# Editing a nanobody against KefG

The nanobody covers a patch of KefG, a bacterial potassium-efflux ancillary protein, where a strand, helices and neighboring loops present hydrophobic side chains among charged ones. All structures and outcomes here come from computation, not measurement.

Target: MSFVLVVFVHPAVRRSRLNRSLRDAVRDLEGVRVHDLYETYPDFFIDVAAEQAVLREAGALVVQHPIYWYSCPALLKEWFDLVWQQGFAFGPGERALAGKPWVSAVSTGSQPGAYHPEGLHRFTLEEILRPFEATARLCGMTWQDPFVTHDAVGVSAEVVREIGQAYRRRLEALRDALKGP

Starting nanobody: QVQLVESGGGLVQAGGSLRLSCAASERTEDLWAMGWFRQAPGKEREFVAAIYFGGSYRDYADSVKGRFTISRDNNKNTISLQMNSLKPEDTAVYYCAALRISVYSRSSLDYRHWGQGTQVTVSS

Predicted structure:
């Protein structure tokens, strides 16, 4: 039975109640494995063979991170650069990720309207995430609707828990789709 | 529990217009977002549009962008969907939905509050 791999990428997880709660909401879910990159590779020395092995076994990928500089934390980029090699992820060869769904699970501190041509960031969240969509499509993966959260100061513990339950439902649906008839 | 009631559906010729309304049992300021989904026979429910009340941000599916407009009415518990330049492929049951949680989503899985739906039929 295949599983949903959550690649969790947060350099300062203690400083994000929302991202921590999302991770914790799915950590005990059957058929879901959480892989914490910064916990595993705090020195950025990535074990490429081990990472490729877990990606081969996974049936679906969830990439969970905050939006940093309209993109992602540095270790996620390093992970792509080193692990997603020609012959493994794309190009001639194995294409180990082909056919697997990709969900981006991202958080932002910005208000809803900031990601708009007339807003602070000038570009939509869809446009911001397009490099990840392009990566997924190059590797033959199926790009799914992102799970995007607003990580506001002062959000209540109850709202954070409810967001966690919504995330859990998305991952349950993704896991259940892997089982097939 | 948020109750949602749609209205304004009907039969219209291609190229015509309809305006849907959705009344919520709570004020829109007490919600994060409201939106519209649609379901054609034999198809899955798909996203149409959403409005996020914290910044009046509006999101549209590519298939309706430029033709449909979502808005909040002054009565504080109603949203509307103005549908212009209607095409036969817009034929569906249209569902109003609401979010209490701070998620930006086009996925029906994230919406927990739903209306009963209103039929829109666009004839050739």
């Amino acid at each position: 039975m295949s599983f949903v791999l959550v690649v969790f990428v947060h350099p300062a997880v203690r400083r994000s109640r929302l991202n921590r709660s999302l991770r914790d909401a799915v950590r005990d879910l059957e058929g879901v494995r959480v892989h914490d990159l910064y916990e595993t590779y705090p020195d950025f020395f990535i074990d490429v063979a081990a990472e490729q092995a877990v990606l081969r076994e996974a049936g679906a990928l969830v990439v969970q991170h905050p939006i940093y500089w309209y993109s992602c934390p540095a270790l996620l980029k390093e992970w792509f650069d080193l692990v997603w090699q020609q012959g493994f992820a794309f190009g001639p060869g194995e294409r180990a990720l082909a056919g697997k769904p990709w969900v981006s699970a991202v958080s932002t501190g910005s208000q809803p309207g900031a990601y708009h041509p007339e807003g602070l960031h000038r570009f939509t969240l869809e446009e911001i995430l397009r490099p990840f969509e392009a990566t997924a499509r190059l590797c033959g993966m199926t790009w799914q609707d992102p799970f995007v959260t607003h990580d506001a100061v002062g959000v209540s513990a109850e709202v954070v828990r409810e967001i966690g339950q919504a995330y859990r439902r998305r991952l349950e649906a993704l896991r259940d789709a892997l089982k097939g008839p | 529990q948020v109750q949602l009631v749609e209205s304004g559906g009907g039969l219209v010729q291609a190229g015509g217009s309809l305006r849907l309304s959705c009344a919520a049992s709570e004020r829109t300021e007490d919600l994060w977002a409201m939106g519209w989904f649609r379901q054609a026979p034999g198809k899955e429910r798909e996203f149409v549009a959403a409005i996020y009340f914290g910044g009046s941000y509006r999101d549209y599916a590519d298939s309706v962008k430029g033709r449909f407009t979502i808005s909040r009415d002054n009565n504080k518990n109603t949203i509307s969907l103005q549908m212009n330049s209607l095409k036969p492929e817009d034929t569906a049951v249209y569902y109003c939905a609401a979010l209490r949680i701070s998620v930006y989503s086009r996925s029906s899985l994230d919406y927990r509050h739903w209306g009963q739906g209103t039929q829109v039929t666009v004839s050739s």

Numbering runs sequentially along each chain, not by an antibody scheme. The binder's CDR3 loop lies along target strand F147–H150 and the helix bearing I163 and R170, while CDR1 and CDR2 approach target P112. Each mutant is made from, and compared with, the template: the best design so far.

## Mutant 1

Y104->L/L109->F comes out far behind in the prediction. Binder Y104 packs against target P112, L125 and V148 and hydrogen-bonds to the target's S110 backbone, while binder L109 rests on target R170. Leucine lacks tyrosine's ring and hydroxyl, but the mutant cannot be placed reliably, and either edit could be responsible.

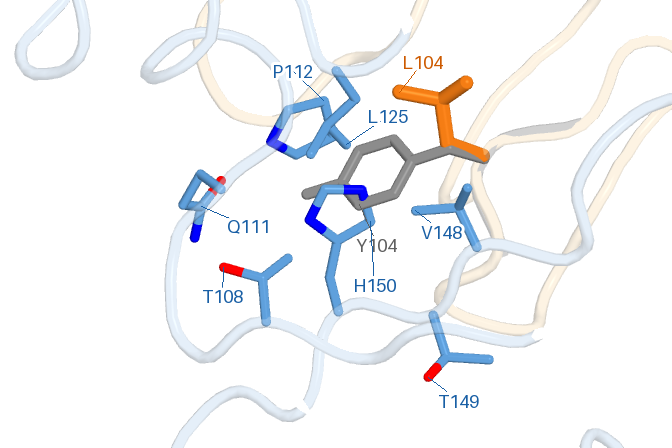
Y104->L near target P112, L125 and V148, with the old side chain gray, the new orange and target residues blue. Here and below, any dashes link polar atoms that lie close in one sampled model; only those that persist from model to model count as bonds in the text.

## Mutant 2

S102->G/R106->N is a much poorer predicted binder. In the template, S102 makes a backbone hydrogen bond with target H150, and R106 forms a salt bridge with target E126. No dependable arrangement emerges; plausibly, glycine loosens the loop or the missing charge removes an anchor.

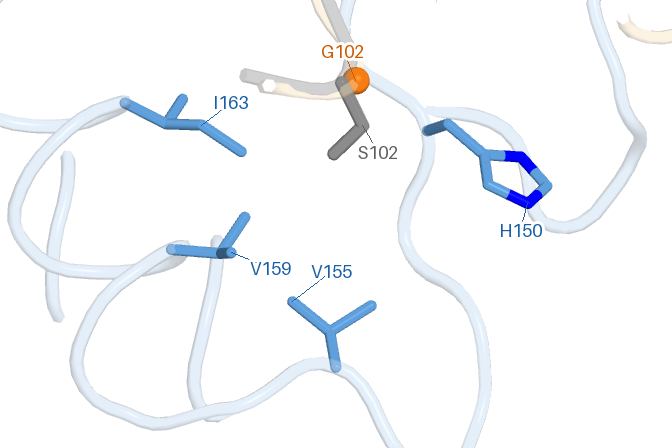
S102->G beside target H150, V159 and I163.

## Mutant 3

G54->P/Y57->N falls behind in the prediction. Binder G54 has no consistent contact, whereas Y57 lies against target G113 and H116. Proline may constrain CDR2, and asparagine offers less packing surface, though the mutant's position is uncertain.

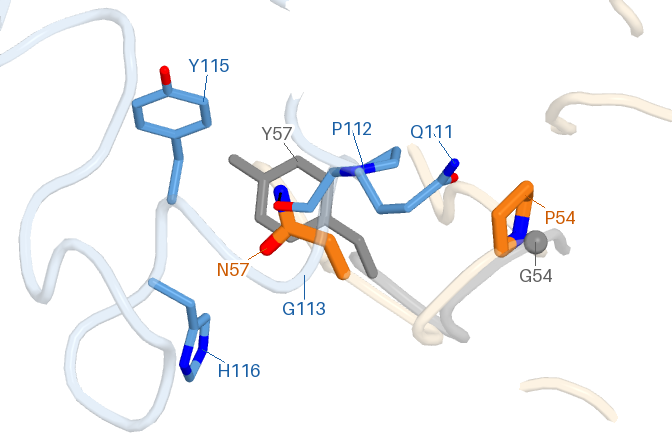
G54->P/Y57->N near target P112, G113 and H116.

## Mutant 4

The prediction puts G55->V/L109->F far behind. Binder G55 only grazes target P112, and L109 contacts target R170. Either larger side chain might crowd its surroundings, but no reliable placement shows this. Both mutants containing L109->F fare badly, casting suspicion on it without isolating it.

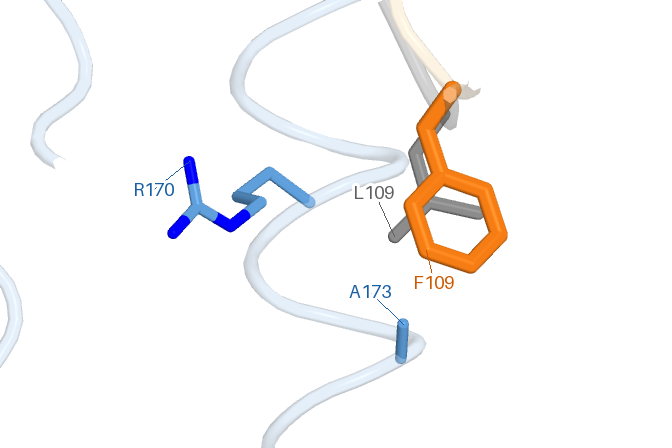
L109->F beside target R170 and A173.

## Mutant 5

I101->V/S102->R is a far better predicted binder and becomes the template. The smaller valine keeps isoleucine's packing against target E162 and I163 and adds A166. Arginine trades serine's backbone bond with target H150 for packing against V159, probably through its long aliphatic stem.

Elsewhere, binder S105 gains a hydrogen bond to target R170, binder W32 leaves target P112 and H150, and binder Y57 leaves target H116. A closer fit to the helix may outweigh these losses, though neither edit can be credited alone.

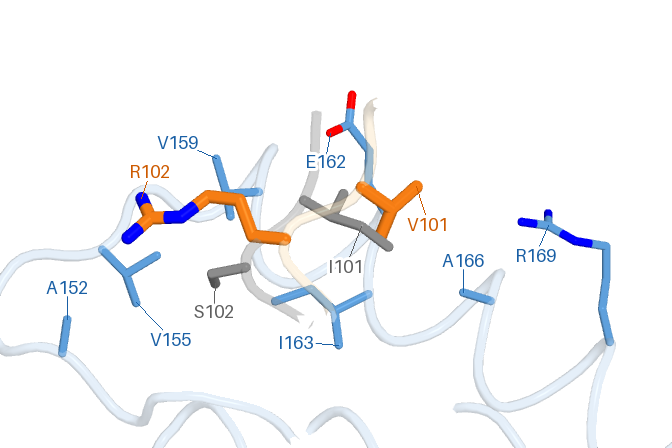
I101->V/S102->R against target V159, E162, I163 and A166.

## Mutant 6

V101->N/R102->M drops far behind the new template in the prediction. Both replaced residues pack against the target helix, and the mutant finds no convincing placement. Polar asparagine probably suits target I163 and A166 poorly; methionine keeps a long chain but gives up the charge.

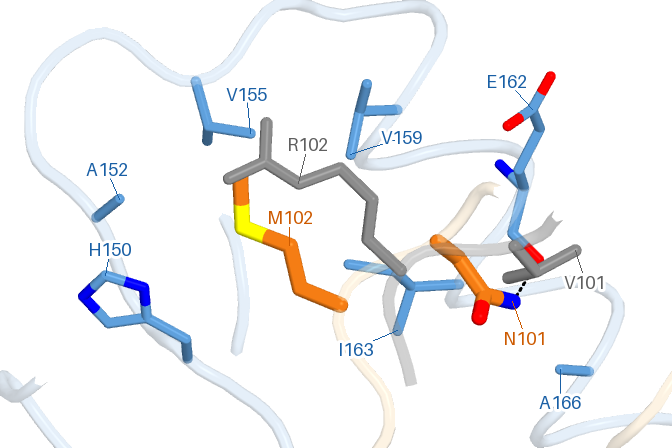
V101->N/R102->M near target V159, I163 and A166.

## Mutant 7

With V101->Y/S107->E, the nanobody is a much poorer predicted binder. Its placement is unresolved, but the template suggests two difficulties. Tyrosine may be too large for valine's place beside target E162, I163 and A166, and glutamate brings negative charge to where serine touches target D145.

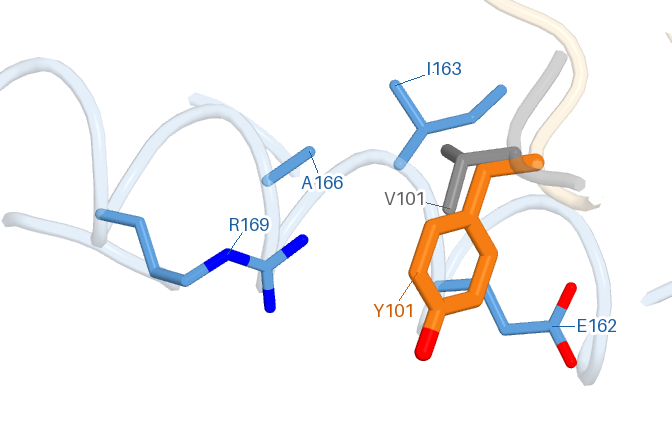
V101->Y laid onto the template's pose, beside target E162, I163 and A166.

## Mutant 8

G54->D/S107->L lands far behind in the prediction. The new aspartate merely brushes target Q111, while leucine keeps serine's contact with target D145 and adds R170. However, binder S105 loses its hydrogen bond to target R170, and the salt bridges from binder R106 and D110 to target E126 and R170 disappear. Extra packing apparently cannot repay these polar losses.

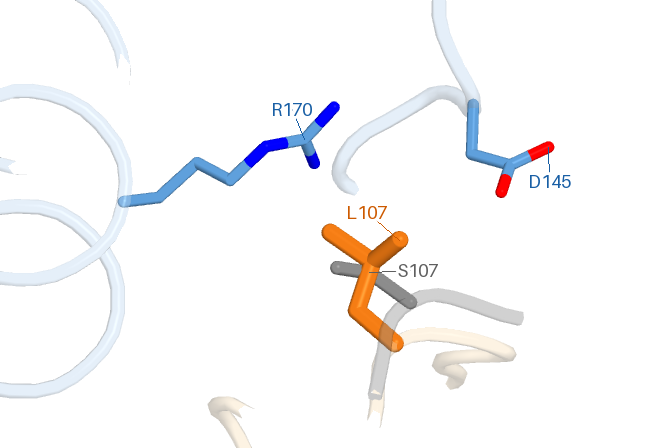
S107->L beside target D145 and R170.

## Mutant 9

G55->D/S107->N comes out ahead in the prediction, and both edits join the template. Where glycine hardly reaches target Q111, aspartate packs against it and hydrogen-bonds to the target's G113 backbone. Asparagine keeps serine's packing against target D145, adds a hydrogen bond to it, and contacts target R170.

Binder S105 loses its bond to target R170, but the salt bridges survive. Short polar side chains seem to suit these sites, although their separate contributions are unknown.

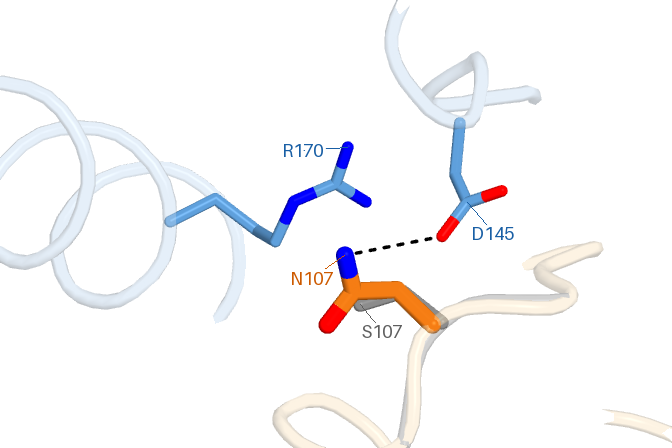
S107->N beside target D145 and R170.

## Mutant 10

S105->L/N107->K yields a far poorer predicted binder. Binder S105 only skims target P146 and R170, while N107 hydrogen-bonds to target D145. Leucine may not fit, and lysine, though complementary to aspartate, could repel target R170. Without a trustworthy placement, both ideas remain tentative.

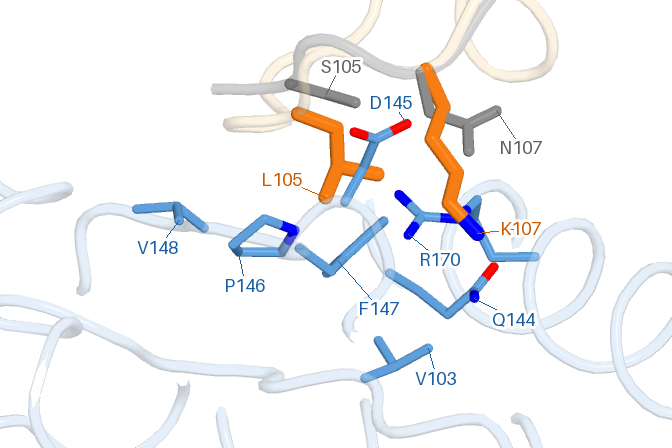
S105->L/N107->K laid onto the template's pose, near target D145, P146 and R170.

## Mutant 11

In the prediction, Y104->W/R106->I trails by a wide margin. Tryptophan retains tyrosine's contacts and adds target Y115 and L125, and binder W32 and Y52 also gain packing. Isoleucine, however, exchanges arginine's salt bridge with target E126 for a glancing contact with D145. As in mutant 2, losing that bridge may be costly.

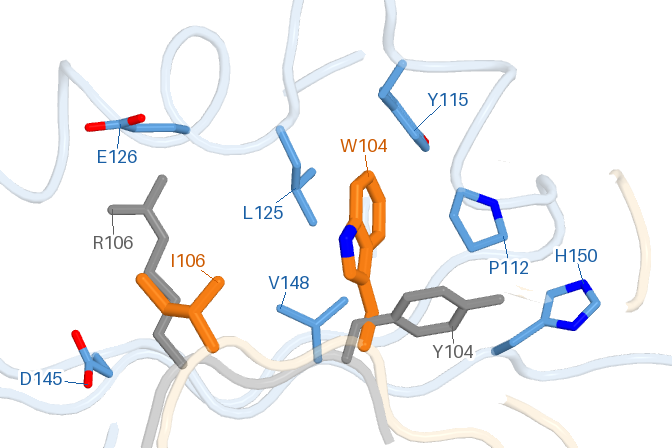
Y104->W/R106->I among target Y115, L125, E126 and D145.

## Mutant 12

N107->W/R112->H is a poorer predicted binder. Tryptophan spreads over target R169, R170 and A173 but forfeits the hydrogen bond to D145. Histidine eases the like-charge pairing with target R169, yet scarcely touches it. Binder L109 and D110 also lose their hold on target R170, salt bridge included, perhaps displaced by the bulky ring.

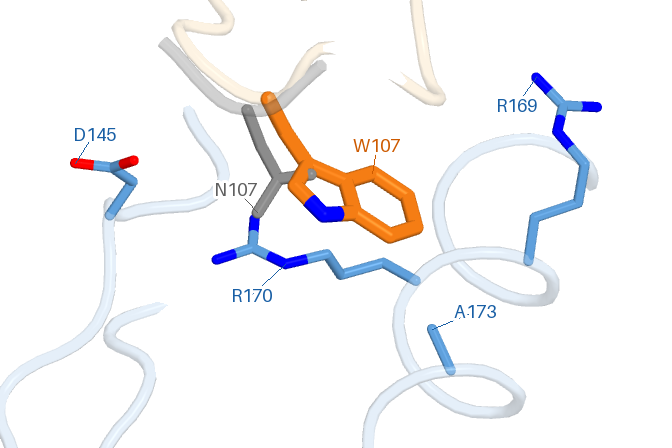
N107->W near target D145, R169, R170 and A173.

## Mutant 13

Y57->F/R112->K finishes far behind in the prediction. Phenylalanine keeps the contacts with target P112 and G113 and adds H116, whereas lysine largely withdraws from target R169. Binder R102 leaves target V159 and I163 for a backbone bond with H150, and binder W32 and Y52 gain contact with target P112. Reduced helix packing may matter, but the contacts do not fully explain so large a drop from conservative edits.

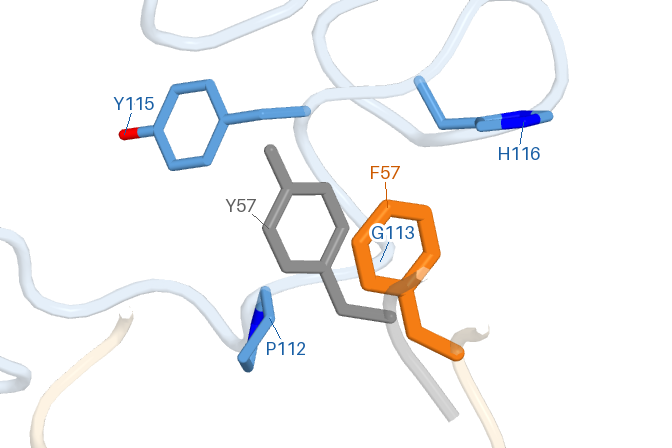
Y57->F beside target P112, G113 and H116.

## Mutant 14

Y104->W/D110->N makes a much poorer predicted binder. Binder Y104 sits against target P112 and V148, and binder D110 forms a salt bridge with target R170 that neutral asparagine cannot replace. The mutant has no well-defined placement, and tryptophan, shared with mutant 11, may also contribute.

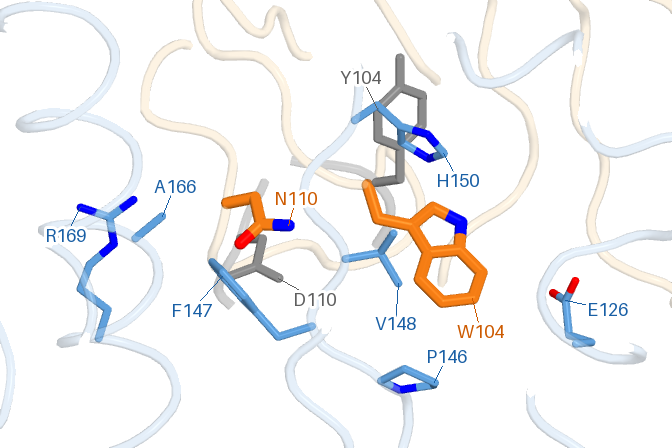
Y104->W/D110->N near target F147, V148 and R169.

## Mutant 15

The prediction leaves R102->P/N107->S far behind. Proline preserves arginine's packing against target V159 and I163, but serine loses the hydrogen bond to target D145. Binder L109 and D110 stop packing against target R170, although binder S105 bonds to it again and R106 reaches target D145. Looser packing here, or proline's rigidity and lack of charge, could explain the result.

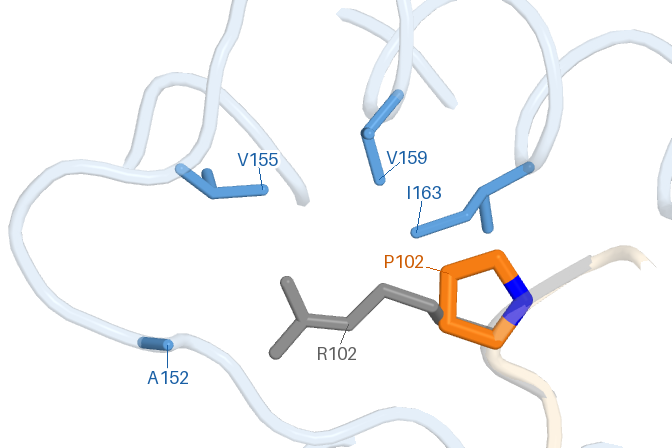
R102->P beside target V159 and I163.

## The final design

Mutant 9 is the best overall, carrying G55->D/I101->V/S102->R/S107->N. It is a far better predicted binder than the starting nanobody, with an interface modelled at moderate confidence.

Final nanobody: QVQLVESGGGLVQAGGSLRLSCAASERTEDLWAMGWFRQAPGKEREFVAAIYFGDSYRDYADSVKGRFTISRDNNKNTISLQMNSLKPEDTAVYYCAALRVRVYSRNSLDYRHWGQGTQVTVSS

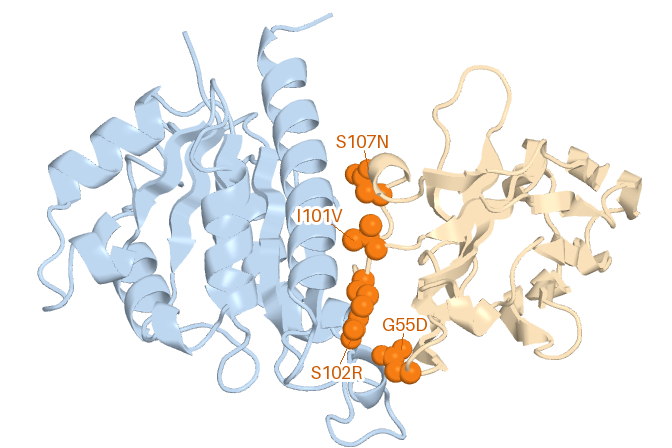
The final complex, with the target pale blue, the binder pale orange and side chains that differ from the start as orange spheres.

## What KefG wants from a binder

The predictions favor a CDR3 that packs against both helix and strand: compact V101 at target E162 and I163, long R102 at target V159 and I163, V103 at target F147 and I163, and Y104 at target P112 and V148, with a backbone bond to the latter.

Around this core they favor matched polar groups. Binder R106 and K65 pair with target E126, and binder D110 with target R170, where L109 also packs. Binder N107 hydrogen-bonds to target D145, and binder D55 to the backbone of target G113, against which binder Y57 rests.

Because edits come in pairs, individual preferences remain inferences. The predictions disfavor designs that remove the salt bridges, put asparagine or tyrosine at binder position 101, enlarge 104 or 109, or make 107 bulky or charged. Added packing appears a poor trade when it costs a well-placed polar interaction.